The target is an ArsR/SmtB family transcription factor from Micromonosporaceae.

Target sequence: MSRLTSPAEAGPNAAARWDATDDTDAVRIASMCKALGDPVRLRMLTTMATRGQVCVCDLVNASDLSGPTISYHLKVLREAGLVNCQRRGTWVYYWLMPTAVDQLAQCLAAVSARRAR

Starting nanobody binder, numbered sequentially along the chain: QVQLQESGGGLVQAGGSLRLSCAVSGSLSSILLMDWYRQAPGKQRELVASLRSGGNTRYADSVKGRFTITRDNAKNTVYLQMNSLKPEDTAVYYCHAFNVYQGDDVEFTDYWGQGTQVTVSS

Predicted complex (target, then binder):
């Protein structure tokens, strides 16, 4: 009795069986890439990196974006694990998660290192 | 937890003025900005004026110079002064508040009033 010859493994999900690390890592890296695939979110992350943390009030006051648009962008970044937030008094602060950013950078560096070798 | 109630709408002749009021019940500390939107029949709701927590204001091009948004903190009320009204300003006007926390939790919430009708006759 062999499970090694299952025909279902050659079907429409063949891409999921490529030479990749754990599927969980690929899902997480892809999620972070989707979150950074927008110029507004990239600028938010860069600003957090430069300042250490950013008050939501400053994001609202520095842009022409509506409150709902700002909240959408921040939600996308947080759900991807790229940022975290906290209420401090009457202010809400956001900061980048360095371990998540480092993980993404390591993935891209690994891809670059494997080319043409 | 936050409720918004608009008032001050009505029928006015072109060139006239109205002042809309938005009374806010509940805590204002979590509200980062207050806006007025409007929606004419068959059209999408559009931003008219925005008052941000730092006192900065923004206006739609179609109302700039004619409309003014202000706040009275003692009364927890936001106003929209509408001058030089045109028939194109006919719409339901909605008050909107953008909330950024609930208790200790960061939570973005949009609060909307039920709207007040403004009709500008020629």
């Amino acid at each position: 009795m062999s499970r090694l010859t299952s025909p279902a493994e050659a079907g429409p999900n063949a891409a999921a069986r490529w030479d990749a690390t754990d599927d969980t890592d690929a899902v997480r890296i892809a999620s972070m890439c989707k979150a950074l695939g927008d110029p507004v979110r990239l600028r938010m992350l860069t600003t957090m990196a430069t300042r250490g943390q950013v008050c939501v009030c400053d994001l609202v006051n520095a842009s022409d974006l509506s409150g709902p648009t700002i909240s959408y962008h921040l939600k996308v970044l947080r759900e991807a694990g790229l940022v975290n937030c906290q209420r401090r008094g009457t202010w809400v602060y956001y900061w980048l998660m360095p371990t998540a950013v480092d993980q993404l950078a390591q993935c891209l560096a690994a891809v670059s290192a494997r080319r043409a070798r | 937890q936050v409720q918004l109630q608009e008032s001050g709408g009505g029928l006015v002749q072109a060139g006239g003025s109205l002042r809309l009021s938005c009374a806010v019940s509940g805590s204002l500390s979590s509200i980062l900005l207050m806006d007025w939107y409007r929606q004419a029949p068959g059209k999408q709701r559009e931003l008219v004026a925005s008052l941000r927590s730092g006192g900065n204001t923004r206006y739609a091009d179609s109302v700039k110079g004619r409309f003014t948004i202000t706040r009275d903190n003692a009364k927890n009320t936001v106003y929209l002064q509408m001058n030089s009204l045109k028939p194109e300003d006919t719409a339901v006007y909605y008050c909107h508040a953008f909330n950024v926390y609930q208790g200790d939790d960061v939570e973005f919430t949009d609060y909307w009033g039920q709207g007040t009708q403004v009709t500008v006759s020629s």

All structures and binding outcomes here are computed, and none has been checked by experiment.

## Round 1: Positions 98 and 101

What happens with F98M+Y101R in the binder's CDR3?

Prediction: Computed binding drops sharply, so the starting design remains the running best. F98 lay against the target's helical G67 and S71, and Y101 against its R87, T90 and V92. With both rings gone, the binder cannot be placed reliably, and neither swap can be singled out.

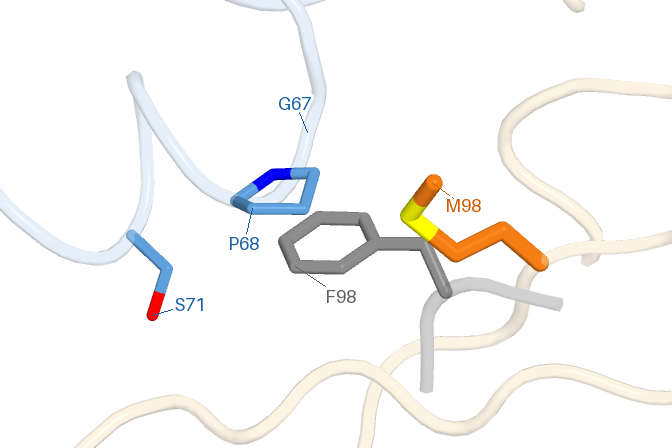
F98M near target G67, P68 and S71, with the old side chain gray, the new one orange and target residues blue. The close-ups each come from a single predicted structure, whose polar contacts are dashed; a bond that most other predictions lack is treated as absent in the text.

## Round 2: Positions 58 and 100

How does R58K+V100L, in CDR2 and CDR3, fare?

Prediction: The pair is expected to hurt and is dropped. Lysine trades R58's salt bridge with target D64 for a backbone hydrogen bond. The longer L100 reaches target W91 as well as V92, but neighboring Y101 loses its contacts. Those losses may outweigh the gains.

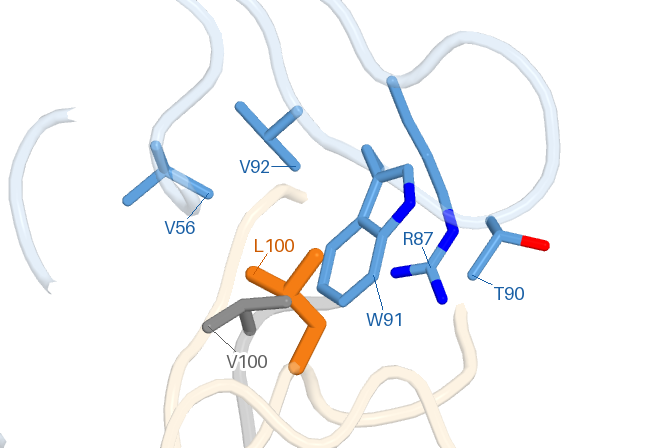
V100L with target V56, R87, T90, W91 and V92.

## Round 3: Positions 101 and 102

What about opposite charges in CDR3, Y101E+Q102R?

Prediction: Computed binding holds about level, and the running best stays. E101 gives up tyrosine's packing but makes a backbone hydrogen bond to target R87, which R102 only grazes. The ring at 101 appears dispensable.

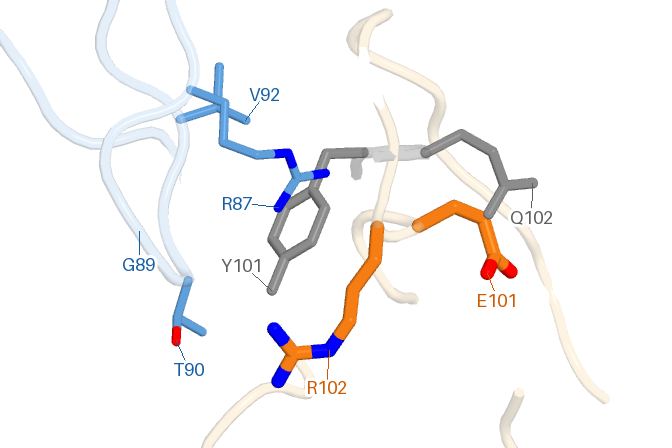
Y101E+Q102R beside target R87, G89, T90 and V92.

## Round 4: Positions 98 and 101

What if a hydroxyl moves between CDR3 rings, through F98Y+Y101F?

Prediction: This variant is predicted to bind worse and is set aside. No dependable arrangement emerges to replace the old ring contacts. Since losing Y101 was tolerated in round 3, suspicion falls on position 98, against the target's G67 and S71.

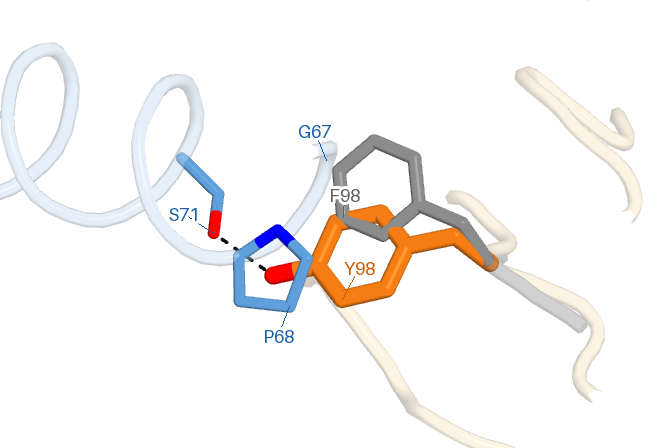
F98Y near target G67, P68 and S71.

## Round 5: Position 32

What does L32Y do in CDR1?

Prediction: Computed binding goes up, making this the running best. Leucine touched the target's helical V56, C57 and V60. Tyrosine keeps the first two, adds W91 and hydrogen-bonds to the backbone of V92. A ring with a polar tip seems suited to bridging helix and strand, even though binder V100 and Y101 lose some contacts.

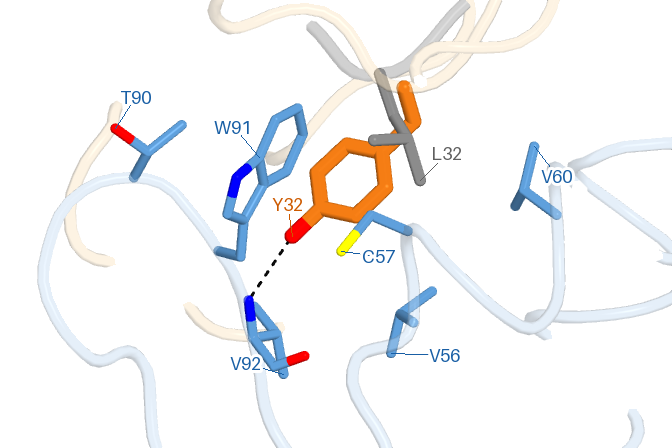
L32Y among target V56, C57, V60, T90, W91 and V92.

## Round 6: Positions 31 and 52

How does the binder take I31M+R52W, in CDR1 and CDR2?

Prediction: It is predicted to bind much worse, and both swaps are discarded. I31 only brushed target W91, whereas R52 hydrogen-bonded to the backbone of target V60, S63 and L65. Tryptophan cannot reproduce arginine's spread of donors, a likely reason the model finds no trustworthy fit.

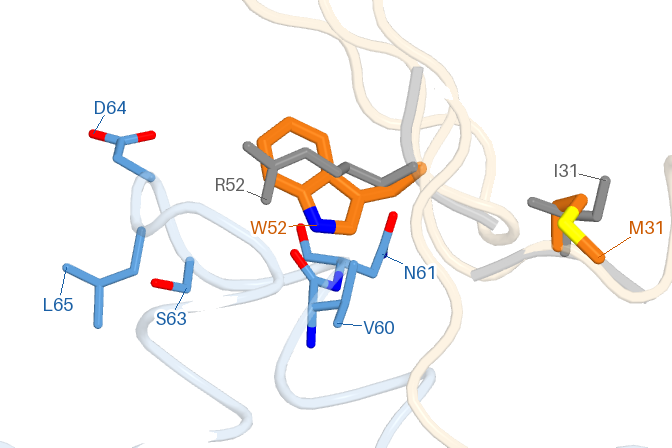
R52W+I31M laid onto the earlier design's pose, with target V60, N61, S63, D64 and L65.

## Round 7: Positions 56 and 110

Where does N56R+D110T, in CDR2 and CDR3, lead?

Prediction: The pair is expected to help and joins the running best. R56 stays against target N61, keeping one backbone hydrogen bond, and adds a salt bridge to D64. T110 rests on target P68, which aspartate hardly reached. Charge pairing and a less polar neighbor for proline could both contribute.

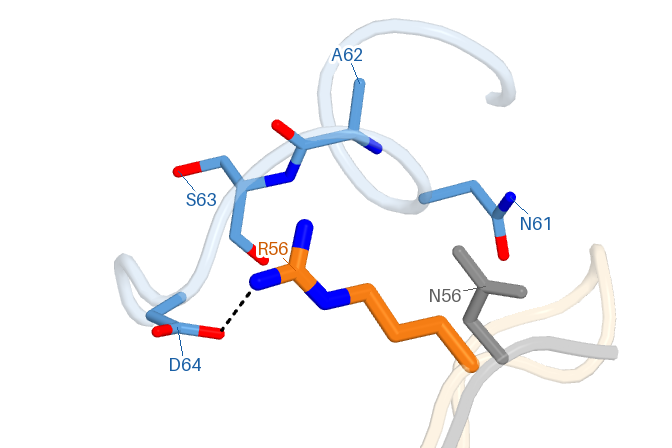
N56R beside target N61, A62, S63 and D64.

## Round 8: Positions 32 and 58

What follows from Y32N+R58K, in CDR1 and CDR2?

Prediction: Computed binding falls steeply, so neither swap stays. Y32 spanned target V56, C57 and W91, while R58 leaned on D64. The variant has no reliable placement, perhaps because asparagine is too short and polar to replace the ring.

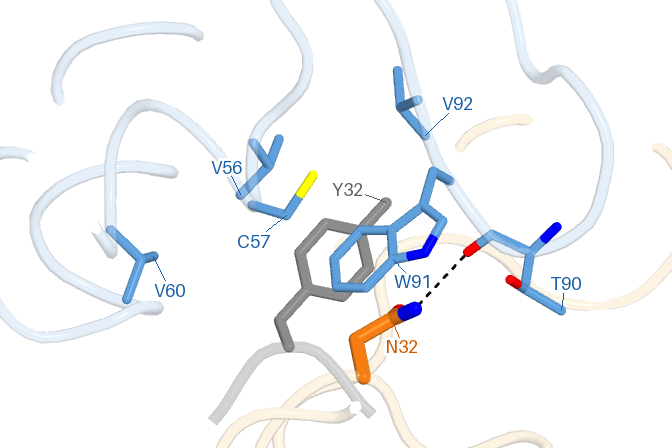
Y32N with target V56, C57, V60, T90, W91 and V92.

## Round 9: Positions 32 and 106

And with a CDR3 partner instead, Y32N+V106I?

Prediction: This too is predicted to bind far worse and is dropped. V106 touched target C85, Q86 and V92, and isoleucine adds just one carbon, yet the fit is again uncertain. The shared Y32N is the likelier cause, though it is never tried alone.

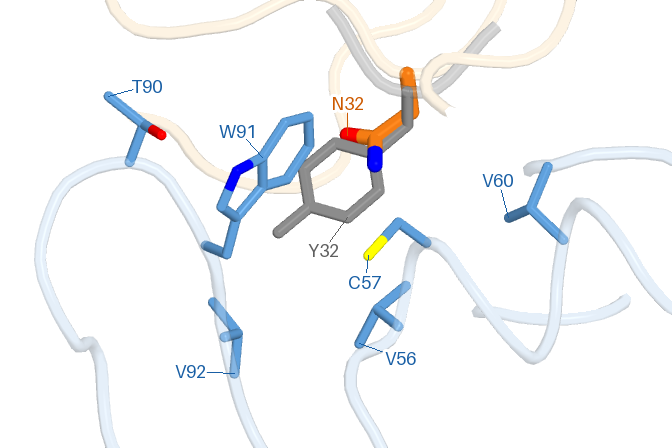
Y32N amid target V56, C57, V60, T90, W91 and V92.

## Round 10: Position 52

What does R52N alone do in CDR2?

Prediction: It is expected to hurt badly, and arginine stays. R52 lay along target V60 and N61 while bonding to the backbone at the helix end and the following loop. Asparagine can donate hydrogen bonds but probably lacks the reach, and no firm pose results.

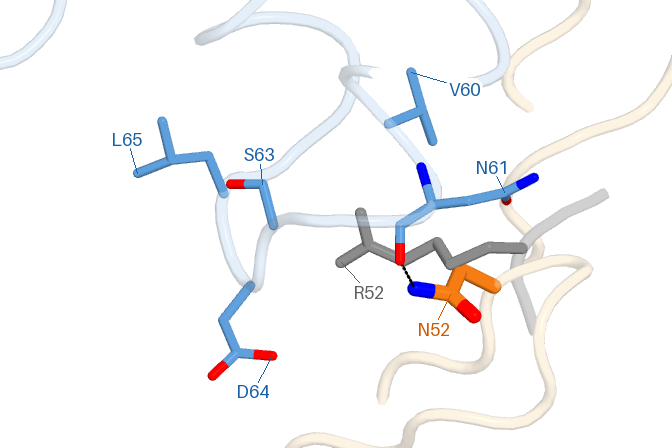
R52N near target V60, N61, S63, D64 and L65.

## Round 11: Positions 52 and 56

What if both CDR2 positions become asparagine, R52N+R56N?

Prediction: Computed binding goes far down, leaving the running best unchanged. The pair removes both R52's hold on the target backbone and R56's salt bridge to target D64. The binder cannot be positioned with confidence, as with R52N alone.

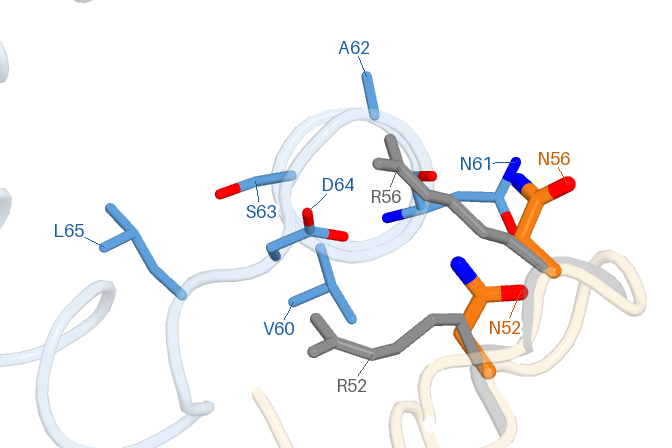
R52N+R56N laid onto the earlier design's pose, with target V60, N61, A62, S63, D64 and L65.

## Round 12: Position 108

How does a larger CDR3 ring, F108W, fare?

Prediction: The variant is predicted to bind much worse, so F108 is retained. Both rings touch target V56, S71 and V92, although binder G103 loses its backbone hydrogen bond to target R87. The contacts do not explain so large a drop.

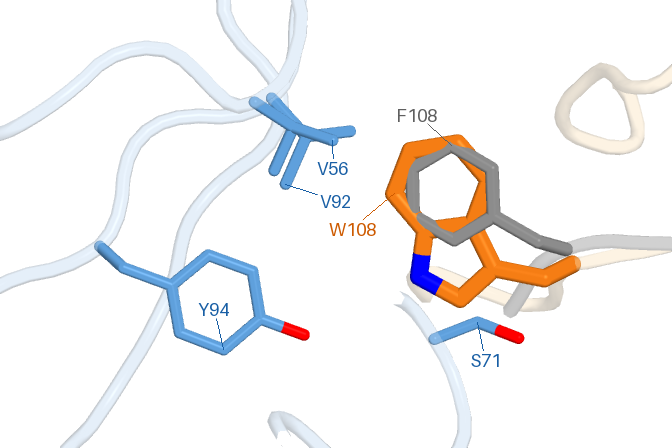
F108W with target V56, S71, V92 and Y94.

## Round 13: Position 98

What does CDR3's F98Y do by itself?

Prediction: Computed binding takes a large fall, and the swap is dropped. F98 covered target G67, P68 and S71, but the tyrosine version finds no convincing fit. With methionine also appearing in a losing pair, this helical surface seems to favor a plain hydrophobic ring.

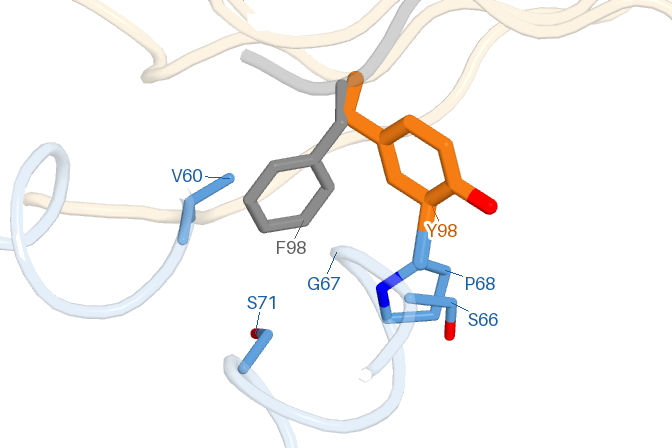
F98Y near target V60, S66, G67, P68 and S71.

## Round 14: Positions 33 and 106

What comes of L33I+V106W, in CDR1 and CDR3?

Prediction: The design is predicted to bind better and becomes the running best. I33 keeps leucine's contact with target V60, which binder Y32 now also reaches. W106 holds target C85 and V92 and exchanges Q86 for R87, while binder G103 loses its bond to R87. A broad ring may cover these strands better, but the swaps share the credit.

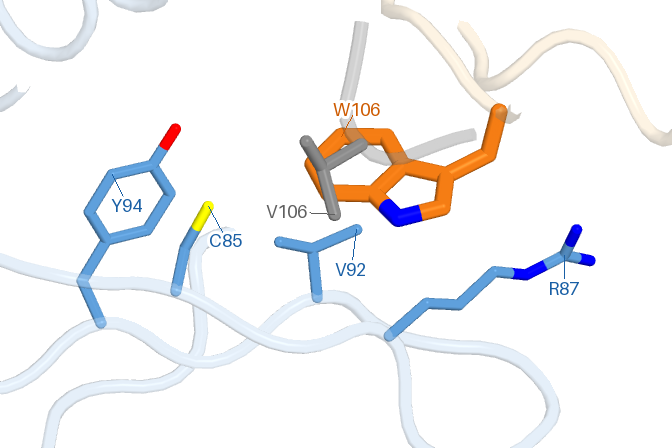
V106W with target C85, R87, V92 and Y94, the old binder laid onto the new pose.

## Round 15: Positions 56 and 100

How does R56G+V100F, in CDR2 and CDR3, compare?

Prediction: The pair is expected to hurt greatly and is not kept. Glycine retains a backbone hydrogen bond to target N61 but loses the D64 salt bridge. Position 100 leaves target R87 for V56, V60, G67, I70 and S71. That wider contact may reflect a disruptive rearrangement, since binder Y32 and G54 also lose contacts.

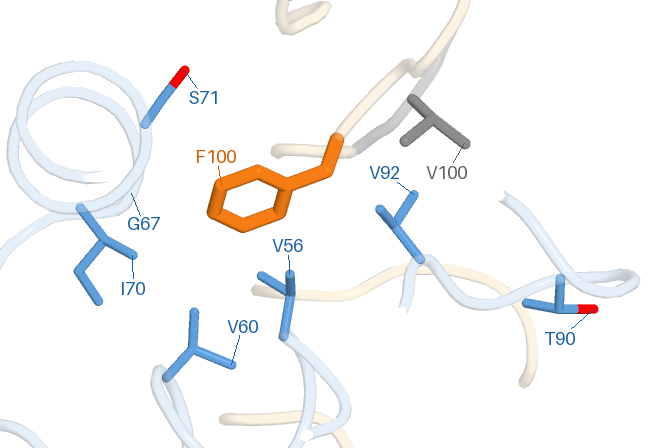
V100F with target V56, V60, G67, I70, S71, T90 and V92.

## Round 16: Positions 29 and 32

What about S29M+Y32V, both in CDR1?

Prediction: Computed binding is far lower, and the running best stands. S29 merely skimmed target W91, so the loss of Y32 probably matters more. Valine offers neither the ring's reach nor its hydrogen bond to target V92, and the binder's placement becomes uncertain.

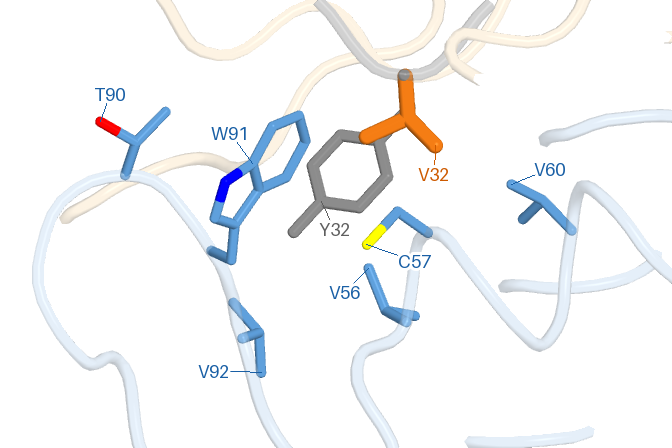
Y32V among target V56, C57, V60, T90, W91 and V92.

## Round 17: Position 52

What does CDR2's R52N do in the current background?

Prediction: Once more the variant is predicted to bind far worse and is dropped. R52 now bonds to the backbone of target D64 as well as V60, S63 and L65. Without it no reliable pose appears, suggesting that the gains elsewhere cannot replace this anchor.

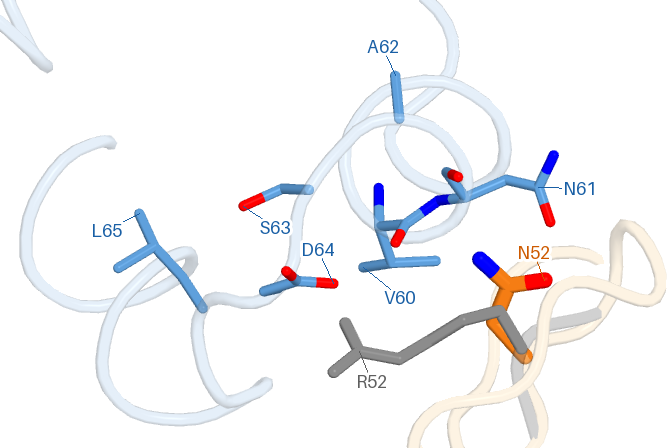
R52N laid onto the earlier design's pose, with target V60, N61, A62, S63, D64 and L65.

## What this target wants

The overall best is the round 14 design, carrying L32Y+L33I+N56R+V106W+D110T. It has a confidently modelled interface and is predicted to bind far better than the start.

Final sequence: QVQLQESGGGLVQAGGSLRLSCAVSGSLSSIYIMDWYRQAPGKQRELVASLRSGGRTRYADSVKGRFTITRDNAKNTVYLQMNSLKPEDTAVYYCHAFNVYQGDDWEFTTYWGQGTQVTVSS

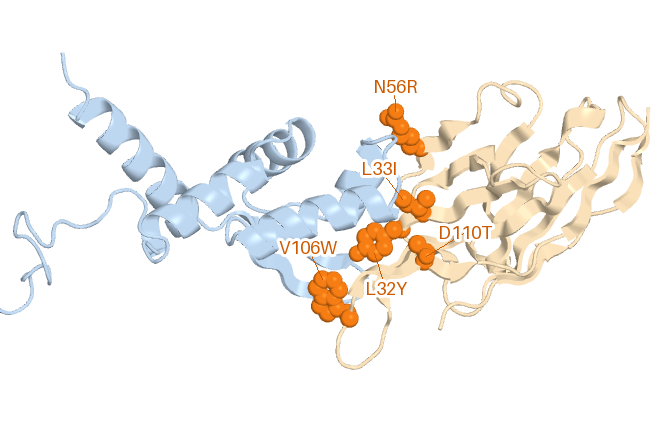
The whole final complex, with the target pale blue, the binder pale orange and side chains that differ from the start as orange spheres.

The predictions favor a long hydrogen-bond donor at binder position 52, where arginine grips the target backbone from V60 to L65, with R56 and R58 beside the acidic D64. They favor tyrosine at 32, bridging target V56, C57 and V60 to W91 and V92, and phenylalanine at 98 and 108, against the target's G67, P68 and S71 and its V56, S71 and V92 respectively. Tryptophan at 106 over the target's strands, isoleucine at 33 and threonine at 110 also fit, though these and R56 arrived only in pairs.

The predictions argue against replacing R52, shrinking Y32, adding a hydroxyl to F98 or enlarging F108. Both pairs that enlarged V100 also lowered computed binding, a reminder that extra contacts at one position need not improve the whole interface.